Designing a minibinder against lipoate--protein ligase

The target is a lipoate--protein ligase from the TACK group.

Target sequence: MRRTSMGKTLKVEMTMNVSEGRIVNVTISGDFFAYPSETLEELELEIRGKTVEEALKIIDDYEGRVKLVGASLQDVKQLIQQAGREKPDRKSPA

Starting binder sequence: SPPPSEEAVERLVREIKRRLKEFVEEEEAYAEIAKKLLDAVRENVKNGELDLTITIPPSPDALMRFLKLAGVVDEVAKEHGFKAEFEIEFEQ

Co-folded model of the target and the binder:
Amino acid sequence: MRRTSMGKTLKVEMTMNVSEGRIVNVTISGDFFAYPSETLEELELEIRGKTVEEALKIIDDYEGRVKLVGASLQDVKQLIQQAGREKPDRKSPA
Amino acid sequence: SPPPSEEAVERLVREIKRRLKEFVEEEEAYAEIAKKLLDAVRENVKNGELDLTITIPPSPDALMRFLKLAGVVDEVAKEHGFKAEFEIEFEQ
């Protein structure tokens, strides 16, 4: 099930396996820049298969490994928590 | 003239971000100026115009990086039907 959480400069789109309570996929996007950019992609890959709680701990391990300008990893954690509590999106673009 | 649609703004910002990201990937020092330009675009998109003022450090390197990124923003804006004007302020 896909869930979307947004701040002013940051969007998290998350698909969850509801029966297992685990993240299937996550995309972190928005009006920010990351350096190195591939490290943010590595973070997205690492939290696949994890619970929200596990994902938050993994994100903490990325502090200092990637620089974000226009967002923070704390913002990402907040949006992931929010997406984990929100109802699944009902509509998809055609 | 009427304000641009939200979709048009998102298309413009997305393409600008994509192009500026290439510079940031090659050199981290572009990241701060790229973010400032991206914010300025989003905040000042009106009626087919972009009046962009950003503050940069008073150094040759910062000016050079600004000029490279501003050139890209100008090109993308033109491709999307916007006329961009740039003004620089220097940090104390």

All structures and binding effects here are computed estimates that only experiments could confirm.

Candidate 1. Problem: Should I prioritize the binder changes Lys35 to Gln and Ile88 to Val when choosing what to make? Solution: No particular reason; predicted binding is about the same. In helix 2, glutamine does what lysine does, hydrogen bonding to the backbone of target Asp31 and resting against target Phe33, Val69 and Gly70. Binder position 88, in a strand, makes no lasting target contact either way. The starting binder remains the parent, the best design so far, on which each candidate is built.

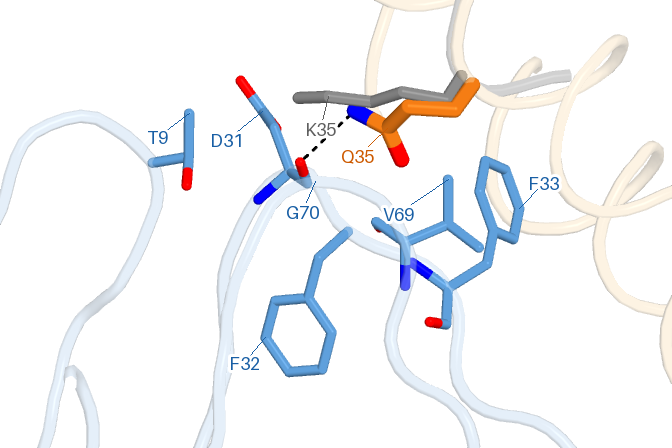
Lys35 to Gln, with the old side chain gray, the new one orange, and target residues including Asp31, Phe33, Val69 and Gly70 blue. In every panel, a dashed line is a polar contact in that particular model; only those that persist from model to model count as bonds in the text.

Candidate 2. Problem: Is there any binding benefit from Arg65 to Ile? Solution: None. It is a predicted liability, and the parent stays. Neither side chain engages the target from helix 3, yet binder Lys17 loses its hydrogen bonds to the backbone of target Gly30 and Phe32. That indirect loss may explain the decline.

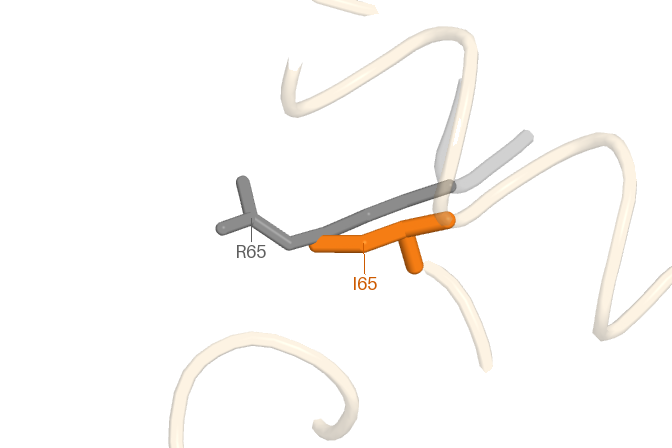
Arg65 to Ile, with no target residue near enough to draw.

Candidate 3. Problem: Say we engineer Lys35 to Gln and Arg42 to Tyr into the binder. Gain, loss, or no real change? Solution: A large predicted loss, with no reliable bound arrangement. In the parent, Arg42 in helix 2 forms a salt bridge with target Asp31, which neutral tyrosine cannot reproduce. Since candidate 1 tolerates Gln35, the tyrosine is the likelier cause, though it is not tested alone. The pair is dropped.

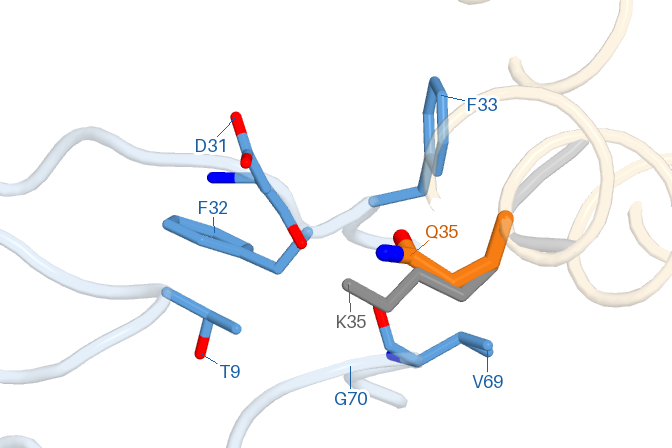
Lys35 to Gln, overlaid on the parent's pose near target Asp31, Phe33, Val69 and Gly70.

Candidate 4. Problem: Is Val24 to Leu an improvement or a regression over the parent? Solution: A large regression in predicted binding, so valine stays. From helix 1, Val24 sits against target Phe33; with leucine, the binder cannot be placed with confidence. Both are hydrophobic, which suggests that size or shape matters beside this ring.

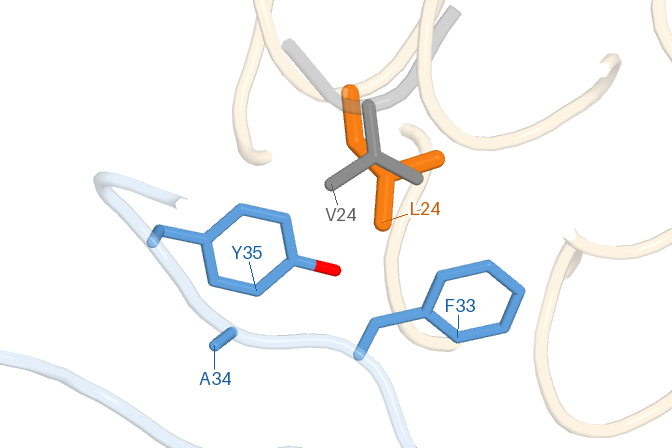
Val24 to Leu beside target Phe33, Ala34 and Tyr35.

Candidate 5. Problem: Relative to the parent, does Glu27 to Asn with Lys35 to Gln make a tighter or a looser binder? Solution: Tighter, by prediction, and this becomes the parent. Binder position 27, in a loop, has no stable target contact before or after, and Gln35 preserves the lysine's contacts. Elsewhere, binder Glu10 gains a salt bridge with target Lys8, and binder Arg42 settles against that lysine despite their like charges. Binder Glu28 and Glu32 lose their packing against target Lys67 and Val69, respectively. The new salt bridge may outweigh these costs, but neither change can take the credit alone.

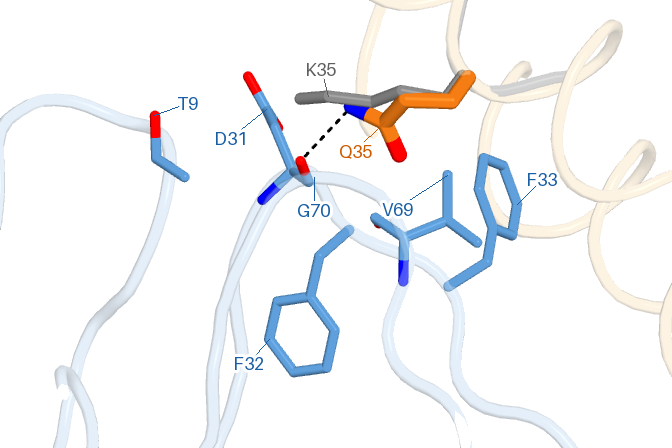
Lys35 to Gln among target Thr9, Asp31, Phe32, Phe33, Val69 and Gly70.

Candidate 6. Problem: How does Glu25 to Asp stack up against the parent? Solution: Ahead of it in predicted binding, so it is carried forward. In helix 1, glutamate both leans on target Ser37 and hydrogen bonds to it. Aspartate keeps only the bond, while binder Lys21 gains its own bond to that serine. The shorter acid may leave room for both polar partners.

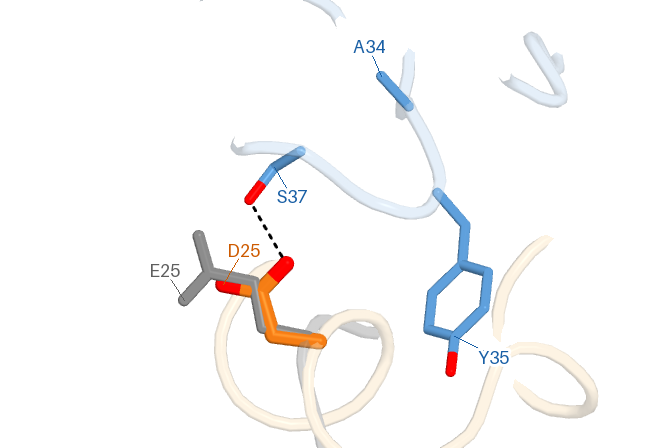
Glu25 to Asp near target Ala34, Tyr35 and Ser37.

Candidate 7. Problem: Should I prioritize Lys21 to Arg with Val72 to Ala? Solution: No, deprioritize it; predicted binding falls. Arg21, in helix 1, still touches target Phe33 but lacks the lysine's hydrogen bond to target Ser37. Binder position 72, in helix 3, has no regular target contact in either form. The missing bond is a plausible cause, although this pair cannot separate the changes.

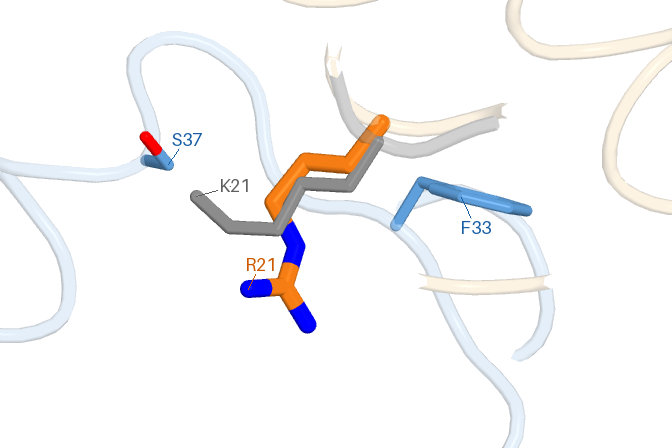
Lys21 to Arg with target Phe33 and Ser37.

Candidate 8. Problem: Is there any binding benefit from Val13 to Asp with Leu20 to Ala? Solution: None. The pair is a severe predicted liability and yields no dependable complex. In the parent's helix 1, Val13 grazes target Asp31 and Leu20 presses against target Phe33. Placing an acid near another acid could cause repulsion, and alanine could leave the ring poorly covered. Either may contribute.

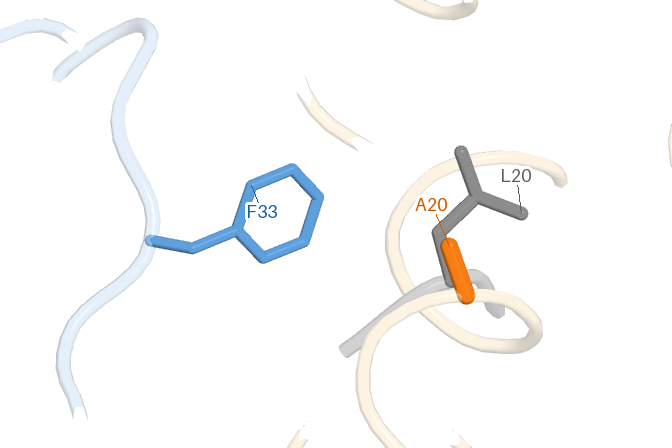
Leu20 to Ala beside target Phe33.

Candidate 9. Problem: Say we introduce Lys17 to Val and Asp25 to Met. Gain, loss, or no real change? Solution: A large predicted loss, leaving the binder's placement uncertain. The parent's Lys17, in helix 1, lies along target Phe33 and bonds to the backbone of target Gly30 and Phe32, while its Asp25 bonds to target Ser37. Two nonpolar replacements probably forfeit these hydrogen bonds.

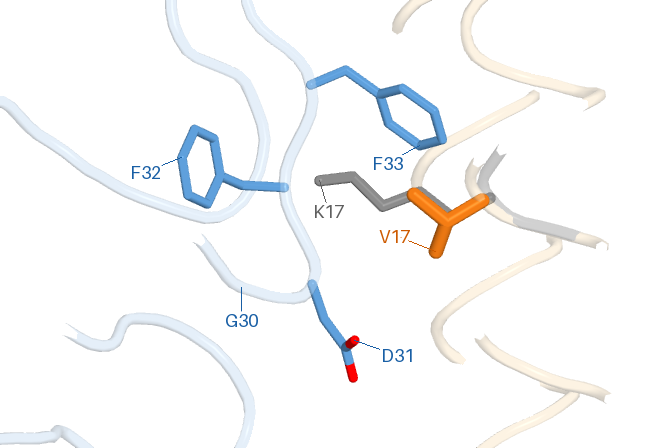
Lys17 to Val, overlaid on the parent's pose near target Gly30, Asp31, Phe32 and Phe33.

Candidate 10. Problem: In terms of binding, is Glu22 to Lys an improvement or a regression? Solution: Neither; it is predicted to perform on par, and the parent stays. This helix 1 position holds no consistent target contact with either charge, which may explain its tolerance. Binder Glu32 regains its packing against target Val69 without evident benefit.

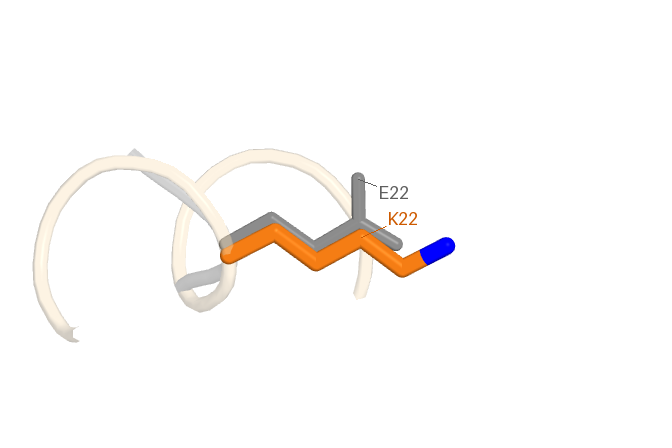
Glu22 to Lys, with no target residue close enough to show.

Candidate 11. Problem: Does Lys21 to Arg alone make a tighter or a looser binder than the parent? Solution: Looser, in the prediction. Arginine lies against target Phe33 and Ser37, but the hydrogen bond to the serine is again absent. New packing between binder Val24 and target Tyr35 does not compensate. Together with candidate 7, this suggests that lysine's reach and bonding geometry matter beyond its positive charge.

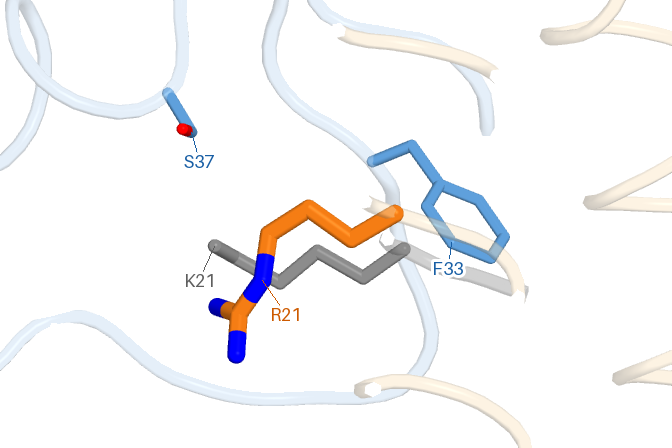
Lys21 to Arg beside target Phe33 and Ser37.

Candidate 12. Problem: How does Glu28 to Met with Gln35 to Met compare with the parent? Solution: Far behind it in computed binding. In helix 2, Met28 keeps contact with target Tyr35 and adds target Lys67. Binder Met35 retains the glutamine's packing but merely touches target Asp31, having no side-chain donor for the backbone hydrogen bond. Binder Glu10 and Arg42 also disengage from target Lys8. Extra nonpolar contact seems a poor trade for these polar links.

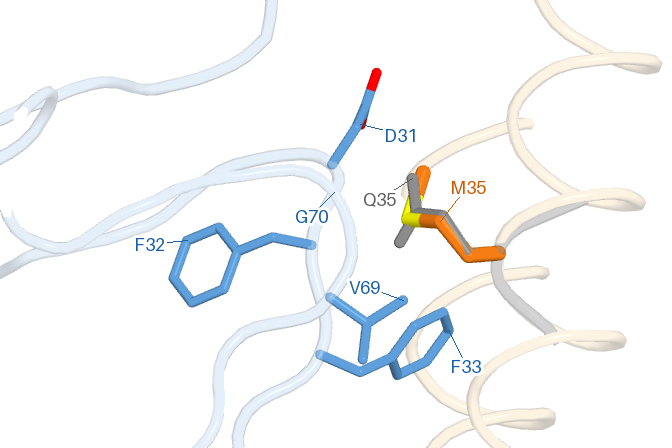
Gln35 to Met among target Asp31, Phe32, Phe33, Val69 and Gly70.

Candidate 13. Problem: Should Glu6 to Asp with Gln35 to Arg be a priority to make? Solution: No; predicted binding falls sharply. Shortening Glu6 in helix 1 removes a faint contact with target Lys8. Binder Arg35 keeps the packing but loses the bond to the backbone of target Asp31, and binder Glu10 and Arg42 again part from target Lys8. Lysine makes that backbone bond in the starting binder, so arginine's shape is a likelier obstacle than its charge, though neither change is isolated.

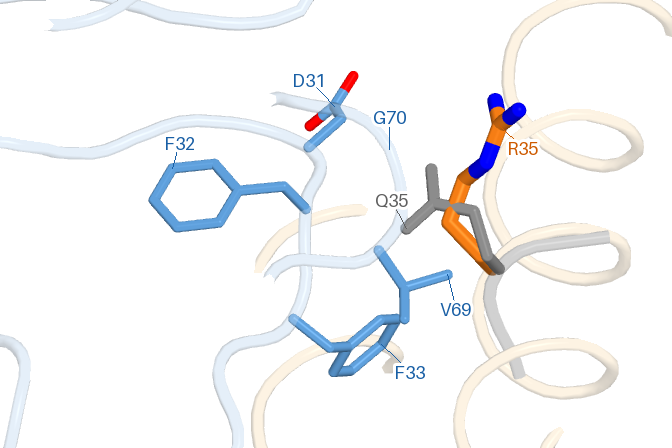
Gln35 to Arg among target Asp31, Phe32, Phe33, Val69 and Gly70.

Candidate 14. Problem: Does Lys17 to Ser with Val24 to Leu bring any binding benefit? Solution: None. It is a major predicted liability, with no trustworthy binding position. Both original helix 1 residues touch target Phe33, and serine is probably too short for the lysine's bonds to the target backbone. Leu24 is already very damaging alone in candidate 4, so the serine's share is unknown.

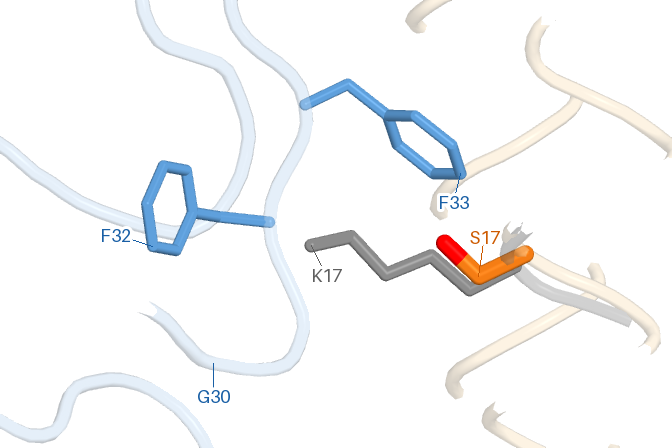
Lys17 to Ser, overlaid on the parent's pose near target Gly30, Phe32 and Phe33.

Candidate 15. Problem: Say we build in Glu10 to Trp and Leu38 to Ala. Gain, loss, or no real change? Solution: A large loss in modelled binding, and no convincing complex emerges. Tryptophan in helix 1 cannot replace the salt bridge to target Lys8. In helix 2, alanine removes most of a side chain that fits against target Asp31 and Phe33. Either loss could be responsible.

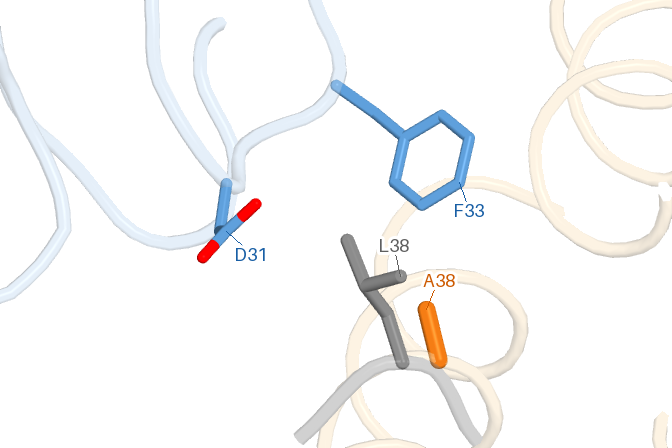
Leu38 to Ala beside target Asp31 and Phe33.

Candidate 16. Problem: Is Glu10 to Val with Leu20 to Tyr an improvement or a regression? Solution: A large regression in predicted binding. Binder Val10 gives up the salt bridge to target Lys8. Binder Tyr20 still meets target Phe33, but binder Lys21 loses contact with that ring and binder Lys17 loses its bond to target Gly30. The bulkier tyrosine may displace its neighbors, although its effect cannot be separated from the valine's.

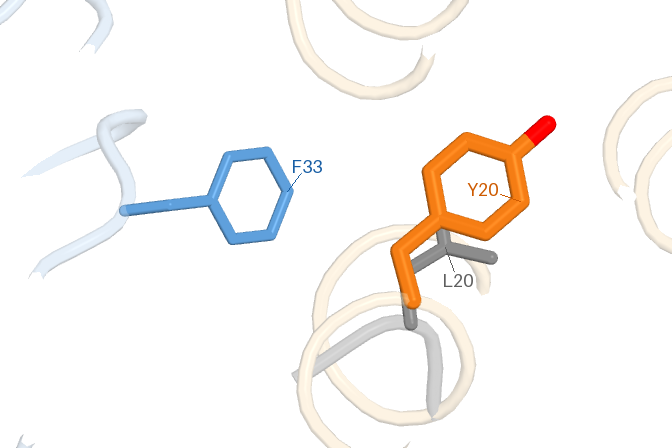
Leu20 to Tyr beside target Phe33.

Candidate 17. Problem: Is the binder tighter or looser with Glu10 to Lys and Leu38 to Lys? Solution: It is expected to be far looser, and its position on the target is unresolved. Binder Lys10 would face target Lys8 with a like charge, while binder Lys38 would bring a charge to where leucine covers target Asp31 and Phe33. Both are plausible costs, even with that acid nearby.

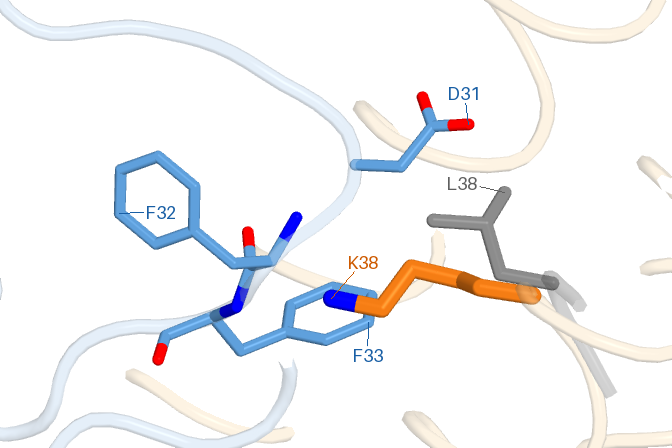
Leu38 to Lys, overlaid on the parent's pose near target Asp31, Phe32 and Phe33.

Candidate 18. Problem: How does Asp74 to Asn stack up against the parent? Solution: Roughly level in predicted binding, so the parent stays. Neither the acid nor the similarly sized amide engages the target from helix 3, which probably explains why removing the charge matters little.

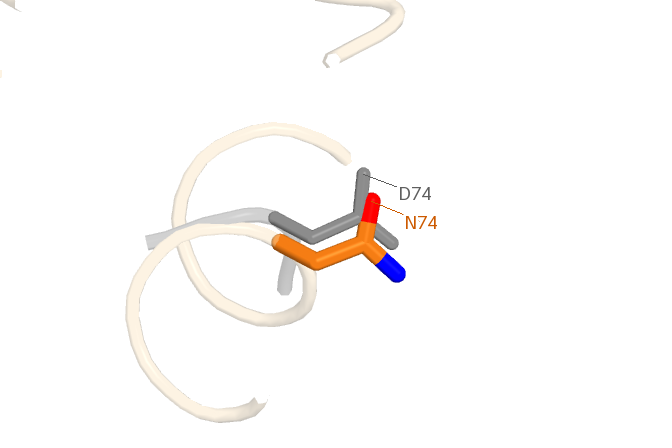
Asp74 to Asn, with no target residue within drawing range.

Candidate 19. Problem: Should I prioritize Glu32 to Met? Solution: No; predicted binding drops steeply. In helix 2, glutamate only brushes target Lys67 and Val69, and methionine brushes just the valine. These slight contacts do not explain so large a drop. Binder Glu10 and Arg42 also lose their contacts with target Lys8, hinting at a wider shift in how the binder sits.

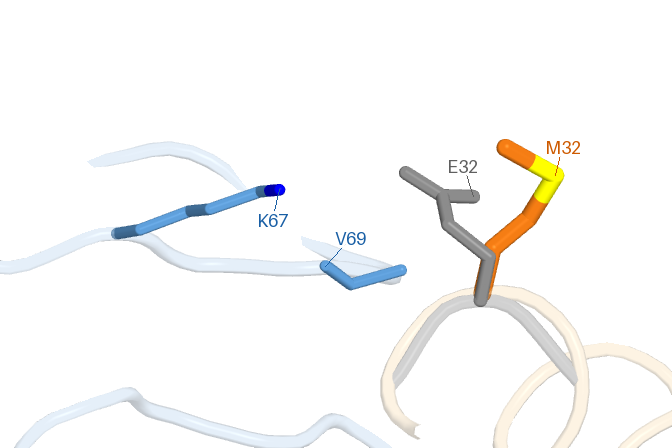
Glu32 to Met near target Lys67 and Val69.

The best design is candidate 6, carrying Glu25 to Asp, Glu27 to Asn and Lys35 to Gln. Its predicted binding is far better than the starting binder's, and its interface is modelled with moderate confidence.

Final binder sequence: SPPPSEEAVERLVREIKRRLKEFVDENEAYAEIAQKLLDAVRENVKNGELDLTITIPPSPDALMRFLKLAGVVDEVAKEHGFKAEFEIEFEQ

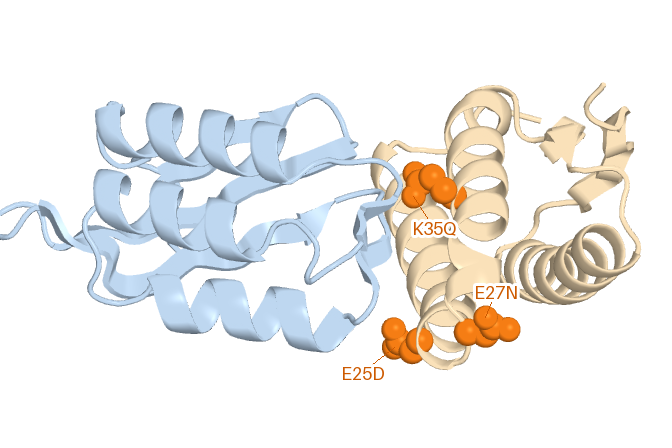
The final complex, with the target pale blue, the binder pale orange, and side chains that differ from the start as orange spheres.

The predictions favor a binder whose first two helices surround target Phe33. Binder Leu20, Val24, Ala34 and Leu38 supply closely fitted nonpolar side chains, helped by Lys17, Lys21 and Gln35. Alongside them, binder Glu28 rests on target Tyr35 and binder Ala31 on target Val69.

Around that center, they favor polar groups of particular reach: binder Lys17 for the backbone of target Gly30 and Phe32, glutamine or lysine at binder position 35 for the backbone of target Asp31, and binder Lys21 and Asp25 for target Ser37. Salt bridges join binder Glu10 to target Lys8 and binder Arg42 to target Asp31.

On single-change evidence, the predictions disfavor Arg21, Leu24, Met32 and Ile65 in the binder, so even positions with little target contact deserve care. Paired changes suggest, less directly, avoiding resized or newly charged side chains around target Phe33 and replacements that give up the backbone hydrogen bonds or salt bridges.